# Reading an Antibody Interface on a DUF4174 Domain-Containing Protein

The target was a DUF4174 domain-containing protein from Bacteriovoracales, and the sequence used may be only one domain of it. The binder was an antibody Fv, a heavy chain (H:) paired with a light chain (L:). Every structure and every outcome below was computed, with no experiment behind any of them.

Target sequence: MNSVILFSFLISGMLFSGEFRVIQCDETYHNLQSKVLKKNKFLAKDLKLQLQLKKEIQGCQLIGLDGGVKASSKKIFKLETLEALINSMPMRQAELREQGQNN

Starting binder sequence: VH: EVQLQQSGPGLVKPSQTLSLTCAISGDSITSKKFDDNWIRQSPSRGLEWLGRTLFLDVWFNDYAVSVKSRITINPDTSKNQFSLQLNSVTPEDTAVYYCARLLLRLRRAFLVSTKAVWGQGTMVTVSS VL: QAVVTQPASVSGSPGQSITISCTGTSSDVRGYNYISWYQQHPGKAPKLIIYEVSKRASGISYRFSGSKSGNTASLTISGLQAEDEANYYCSSSASGLSFGGGTKVTVL

Residues are numbered sequentially along each chain, not by an antibody scheme. The starting design sat mainly on its heavy chain, against target helices and a neighboring strand. In the second heavy-chain loop (CDR-H2), H:Arg52 hydrogen-bonded to target Ser88, H:Val58 lay against Ser72 and Ser73, and H:Phe60 covered Lys70, Leu85 and Met89. In the third loop (CDR-H3), H:Phe110 rested on Asn87 and Leu96, and H:Leu111 on Ala84. The light chain worked at the edge, near target Arg97.

Each variant below was compared with the parent sequence, meaning the best design so far.

## 1. H:R52N

H:Arg52, in CDR-H2, used its side chain to hydrogen-bond to both the backbone and the side chain of target Ser88. The swap put a shorter, uncharged but still polar residue there.

Effect on the binder's predicted hold on the target: much looser. The parent sequence stayed as it was. The model settled on no reliable arrangement for this variant, so its contacts can't be read. Asparagine can form hydrogen bonds, but it is probably too short to replace arginine's reach to Ser88.

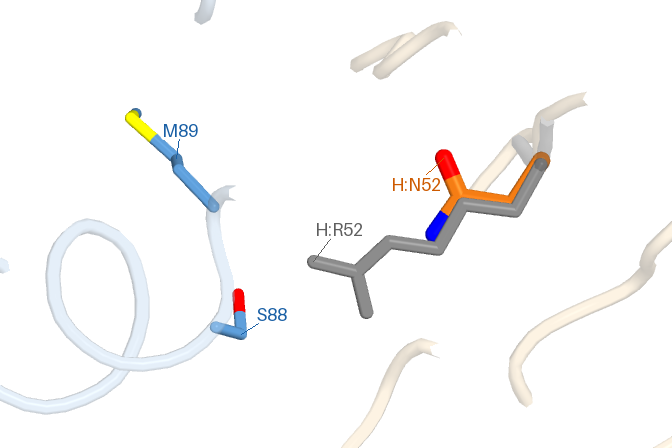
Close-up of H:R52N laid onto the earlier design's pose, near target Ser88 and Met89, with the old side chain gray, the new one orange and the target's residues blue. Only one of the repeated predictions is pictured each time, with dashes for its possible hydrogen bonds; the discussion ignores those that don't recur across predictions.

## 2. H:V58T

H:Val58, farther along CDR-H2, lay against target Ser72 and Ser73. Threonine is almost the same size as valine but carries a hydroxyl group.

The variant carrying this swap was predicted to underperform the parent sequence by a wide margin in binding the target, and it was set aside. Again no dependable pose emerged. The added polarity may have weakened a greasy contact, though the known contacts don't explain so large a drop.

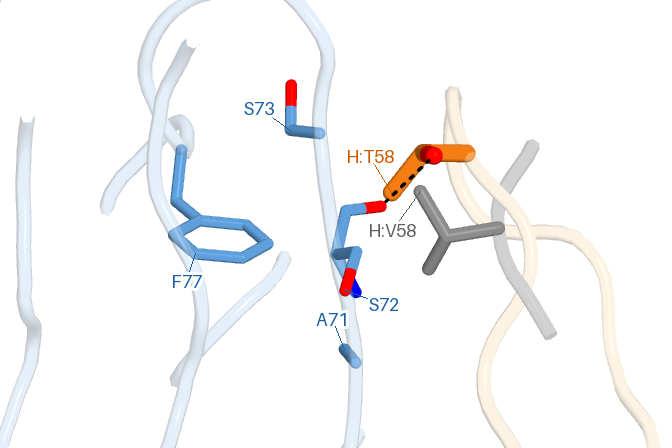
Close-up of H:V58T, with target Ala71, Ser72, Ser73 and Phe77.

## 3. H:L56H + H:F110L

Two swaps came together. H:Leu56, in CDR-H2, only grazed target Leu85, and it became a polar, aromatic histidine. H:Phe110, in CDR-H3, rested on target Asn87 and Leu96, and it became a smaller, non-aromatic leucine.

The predicted consequence for complex formation was a gain, and both swaps were carried forward. The binder shifted in its pose. H:His56 now lay against target Thr81 and Ala84, H:Leu110 moved to Gln93, and H:Val58 picked up Phe77. Histidine's larger ring may have helped it fill its spot, but the pair was never separated, so neither swap can claim the credit.

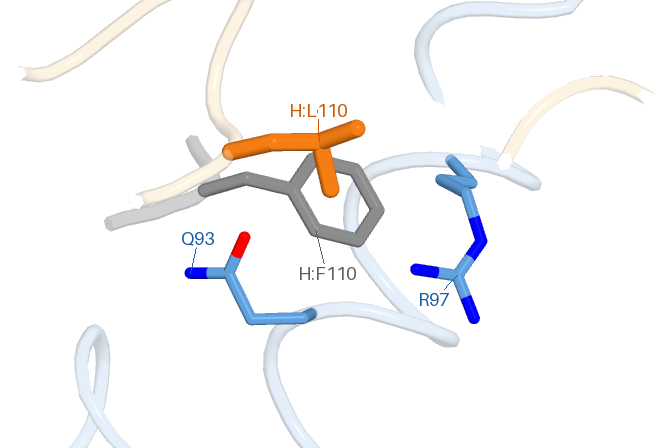
Close-up of H:F110L from the paired variant, with the old binder laid onto the new pose, near target Gln93 and Arg97.

## 4. L:D28Y

L:Asp28, in the first light-chain loop (CDR-L1), formed a salt bridge with target Arg97. Tyrosine gave up that negative charge for a large aromatic ring.

The variant's predicted grip on the target neither tightened nor loosened, and the parent sequence kept its aspartate. L:Tyr28 made only light contact with target Arg97 and Gln101. Its ring may have partly made up for the lost charge pairing.

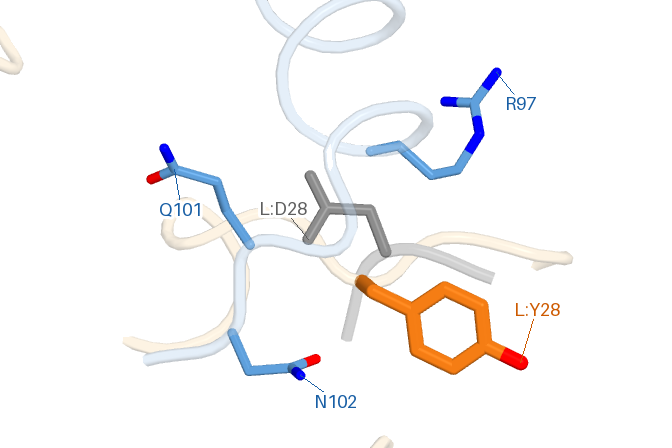
Close-up of L:D28Y, with the old binder laid onto the new pose, near target Arg97, Gln101 and Asn102.

## 5. H:L110W

This swap returned to CDR-H3, where H:Leu110 lay against target Gln93. Tryptophan is much larger and aromatic.

The predicted effect was favorable for binding, and tryptophan was carried forward. The pose shifted again, with H:Trp110 now against target Arg97. Next to it, the backbone of H:Ala109 gained a hydrogen bond to the same arginine. A likely reason is that the broad ring offered Arg97 more surface than leucine could.

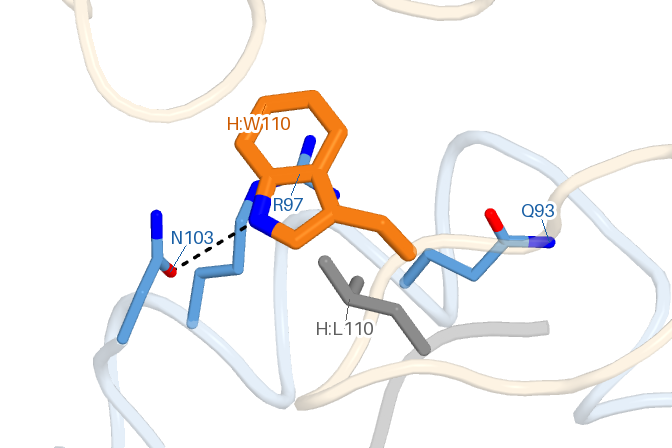
Close-up of H:L110W, with target Gln93, Arg97 and Asn103.

## 6. H:D57W + H:V58T

Two neighbors in CDR-H2 changed at once. H:Asp57 hydrogen-bonded to target Thr81 and lay against it, while H:Val58 touched Ser73 and Phe77. The first swap replaced a small acid with a bulky aromatic. The second repeated the threonine of variant 2, now on the newer parent sequence.

With the parent sequence as the baseline, the pair was predicted to lower affinity for the target by a large amount, and neither swap was kept. No trustworthy pose came out. H:V58T had been enough for a large predicted loss on the starting design, so this result doesn't show how much H:D57W added.

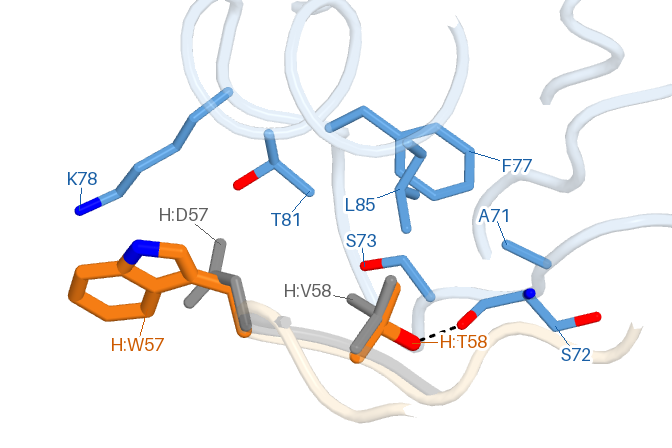
Close-up of H:D57W + H:V58T, with target Ala71, Ser72, Ser73, Phe77, Lys78, Thr81 and Leu85.

## 7. H:V58I + H:F60I

H:Val58 still touched target Ser73 and Phe77, and H:Phe60 covered Lys70, Leu85 and Met89. Both became isoleucine, which made position 58 slightly larger and took the aromatic ring from position 60.

The binder's predicted hold on the target became much looser, and the parent sequence was unchanged. The model gave no reliable pose. Losing the phenylalanine ring could have uncovered part of the target's surface, and the extra bulk at 58 could have been at fault too. The pair leaves that open.

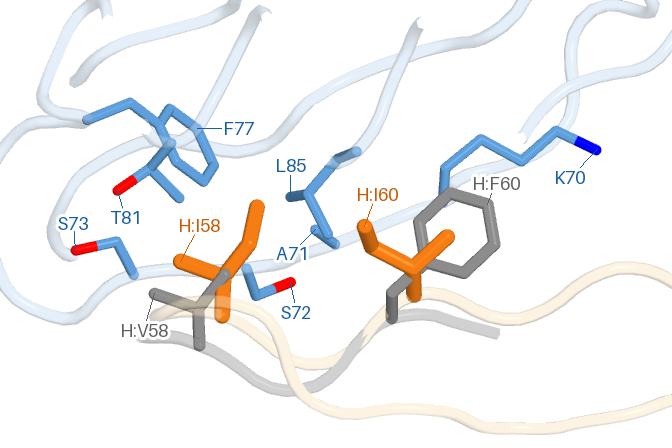
Close-up of H:V58I + H:F60I laid onto the earlier design's pose, near target Lys70, Ala71, Ser72, Ser73, Phe77, Thr81 and Leu85.

## 8. H:R52V

In the current parent sequence, the side chain of H:Arg52 hydrogen-bonded to the backbone of target Ser88. Valine is short, greasy and unable to make that bond.

This variant was predicted to fall far short of the parent sequence in binding the target, and arginine stayed. H:Val52 kept no lasting contact with the target, although H:Arg108 gained one with Asn102. The lost hydrogen bond is the likeliest cause.

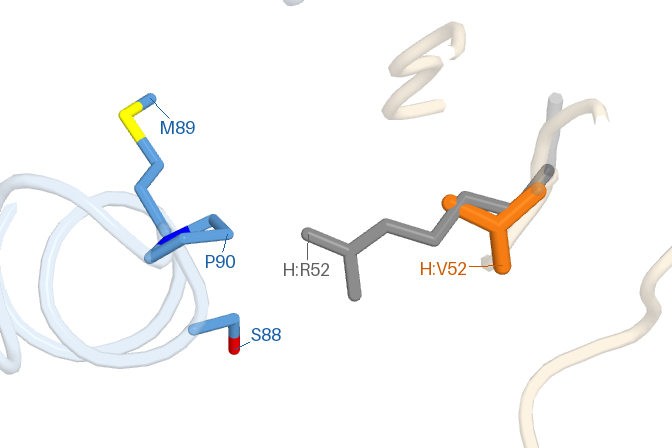
Close-up of H:R52V, with target Ser88, Met89 and Pro90.

## 9. H:R52L

The same arginine, with the same bond to the backbone of target Ser88, was swapped for leucine, which is longer than valine but just as greasy.

The predicted consequence for complex formation was a plain loss, so arginine stayed again. H:Leu52 found no steady partner, and the backbone of H:Leu111 lost its hydrogen bond to target Gln93. Leucine, like valine, cannot replace arginine's hydrogen bond. The contacts don't say why it was predicted to cost less than valine.

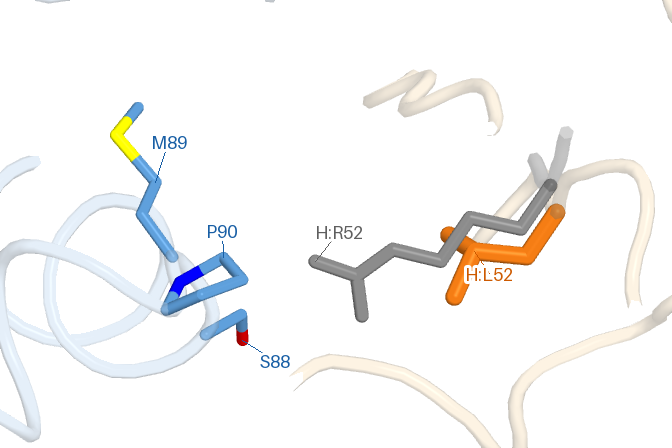
Close-up of H:R52L, with target Ser88, Met89 and Pro90.

## 10. H:D57L

H:Asp57, which hydrogen-bonded to target Thr81 and lay against it, was now changed alone. Leucine kept a moderate size but lost the charge and the polarity.

The variant's predicted grip on the target loosened greatly, and aspartate was retained. No pose could be trusted. A greasy side chain cannot keep the hydrogen bond to Thr81, which probably accounts for at least part of the loss.

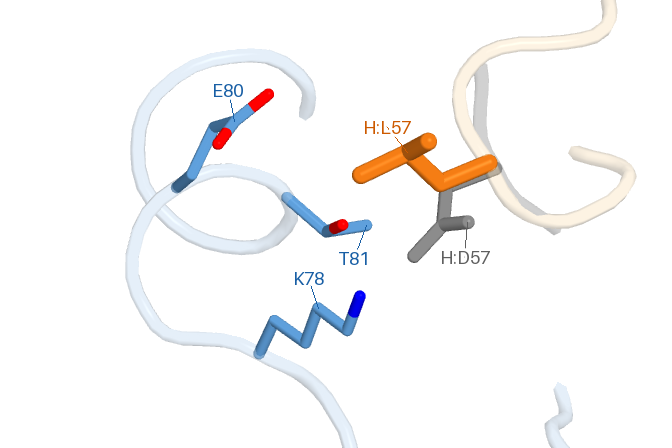
Close-up of H:D57L, with target Lys78, Glu80 and Thr81.

## 11. L:R30G

L:Arg30, in CDR-L1, hydrogen-bonded to target Asn102. Glycine removed the whole side chain.

The predicted effect was strongly unfavorable for binding, and the parent sequence stood. L:Gly30 made no lasting contact. On the heavy chain, H:Trp110 came away from target Arg97, and backbone hydrogen bonds from H:Ala109 to Arg97 and from H:Leu111 to Gln93 were lost. H:Leu106 did gain contact with Ser88. Without a side chain, glycine could not replace arginine's polar reach.

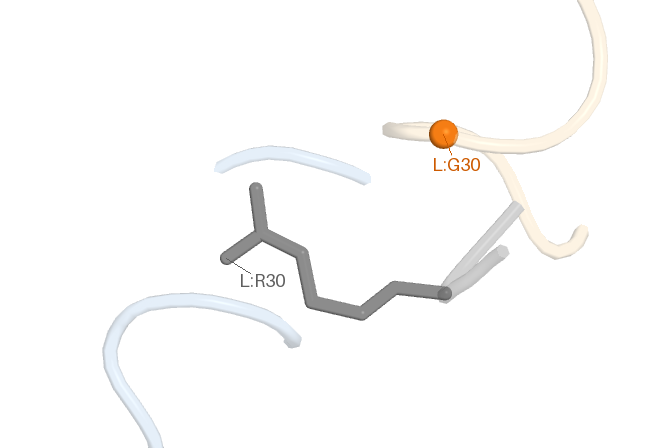
Close-up of L:R30G, with the old binder laid onto the new pose and no target residue close enough to be drawn.

## 12. L:R30A

The same L:Arg30, with its hydrogen bond to target Asn102, became alanine, which keeps only a small methyl group.

Against the parent sequence as baseline, this swap was predicted to lower affinity for the target plainly, and it was not kept. L:Ala30 touched nothing steadily. The same two heavy-chain backbone hydrogen bonds disappeared, as did the salt bridge between L:Asp28 and target Arg97, while L:Tyr32 gained contact with Arg97. Alanine is probably also too small and nonpolar to do arginine's work.

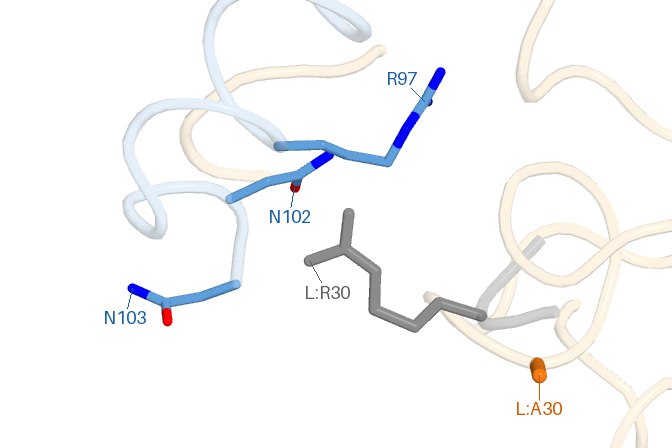
Close-up of L:R30A, with target Arg97, Asn102 and Asn103.

## 13. H:L54F

H:Leu54, in CDR-H2, only brushed target Leu85 and Ser88. Phenylalanine stayed greasy but added a larger, aromatic ring.

The binder's predicted hold on the target became tighter, and phenylalanine was carried forward. H:Phe54 now lay firmly against Leu85 and Ser88. The pose shifted, bringing a backbone-to-backbone hydrogen bond between H:Arg105 and Ser88. H:Leu106 also gained contact with Ala84 and a backbone hydrogen bond to Asn87. Some contacts were lost, including the one between H:His56 and Thr81. The ring's greater greasy surface probably suited Leu85.

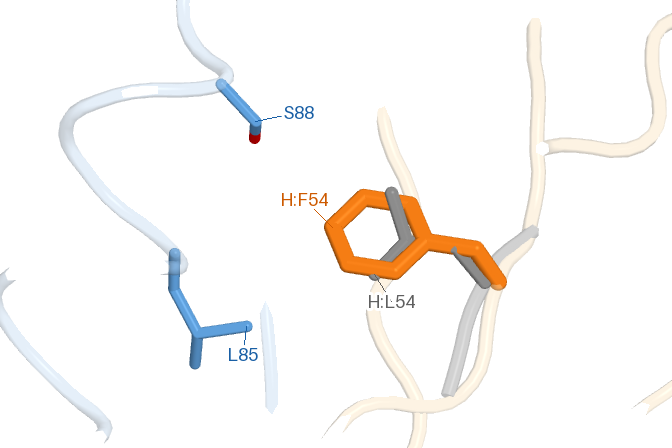
Close-up of H:L54F, with target Leu85 and Ser88.

## 14. H:W110L

After that shift, H:Trp110 no longer had a steady contact with the target. This swap restored the smaller leucine.

The variant was predicted to match the parent sequence in binding the target, and tryptophan stayed. H:Leu110 merely skimmed target Gln93. With little contact at this position before or after, a small effect makes sense.

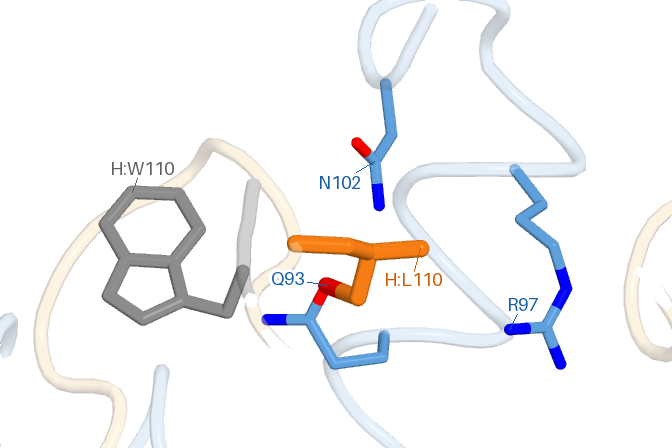
Close-up of H:W110L, with target Gln93, Arg97 and Asn102.

## 15. H:F54N

H:Phe54, lying against target Leu85 and Ser88, was swapped for asparagine, which is smaller and polar.

The predicted consequence for complex formation was a large loss, and phenylalanine stayed. H:Asn54 just grazed Leu85. The pose shifted, and the contacts that H:Arg105 and H:Leu106 had gained with Ser88, Ala84 and Asn87 were gone, though H:Trp110 met Arg97 again. Asparagine probably offers Leu85 too little greasy surface.

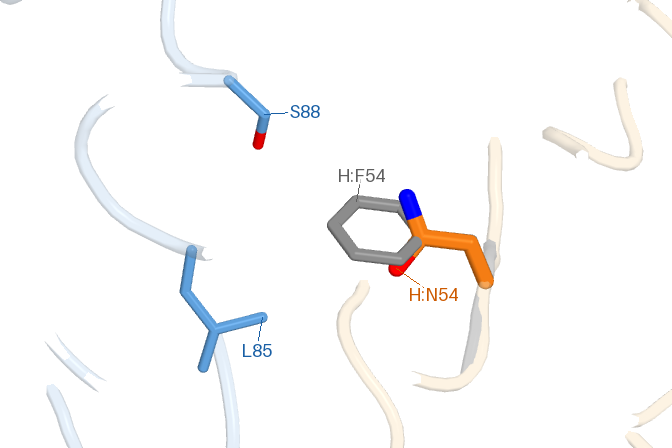
Close-up of H:F54N, with target Leu85 and Ser88.

## The final design

The best design overall was the variant from trial 13, which carries H:L54F, H:L56H and H:F110W relative to the start. It was predicted to bind far better than the starting design, with a confidently modelled interface.

Final binder sequence: VH: EVQLQQSGPGLVKPSQTLSLTCAISGDSITSKKFDDNWIRQSPSRGLEWLGRTFFHDVWFNDYAVSVKSRITINPDTSKNQFSLQLNSVTPEDTAVYYCARLLLRLRRAWLVSTKAVWGQGTMVTVSS VL: QAVVTQPASVSGSPGQSITISCTGTSSDVRGYNYISWYQQHPGKAPKLIIYEVSKRASGISYRFSGSKSGNTASLTISGLQAEDEANYYCSSSASGLSFGGGTKVTVL

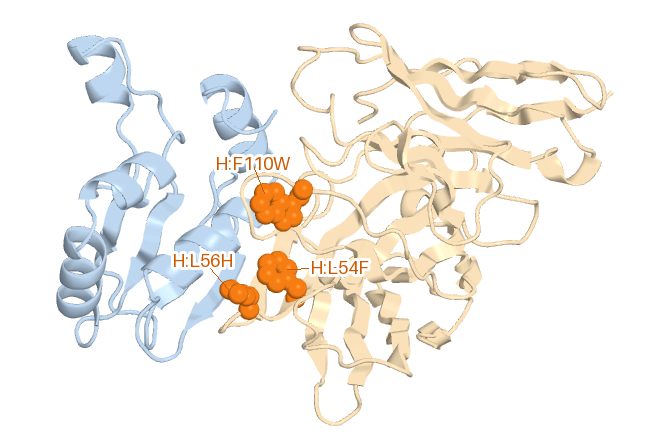
The whole final complex, with the target pale blue, the binder pale orange and the side chains that differ from the start shown as orange spheres.

## What this target wants from a binder

The predictions favor a heavy chain that holds the target mainly through CDR-H2. Position H:52 needs a long side chain that can hydrogen-bond to target Ser88. Arginine served, while asparagine, valine and leucine were all predicted to cost binding. Position H:57 needs a small acid facing Thr81. Leucine alone brought a large predicted loss, so greasy replacements are best avoided.

Position H:54 favors a greasy aromatic against Leu85 and Ser88. Phenylalanine was predicted to beat leucine, and asparagine did badly. Position H:58 is best left as valine, since threonine alone was predicted to be very costly. Isoleucine there was tried only alongside a change at H:60, so the case for keeping phenylalanine at H:60, over Lys70, Leu85 and Met89, is suggestive rather than settled.

On the light chain, L:30 favors arginine near Arg97 and Asn102, and glycine and alanine are to be avoided. L:28 looked more tolerant, as tyrosine matched aspartate.

Two positions remain less certain. Histidine at H:56 arrived with a second swap, so its own value is unknown. At H:110, tryptophan was predicted to help while it could reach Arg97, but it did no better than leucine once the pose had moved. A side chain's worth here depends on the pose around it, so a position is worth testing again after the binder shifts.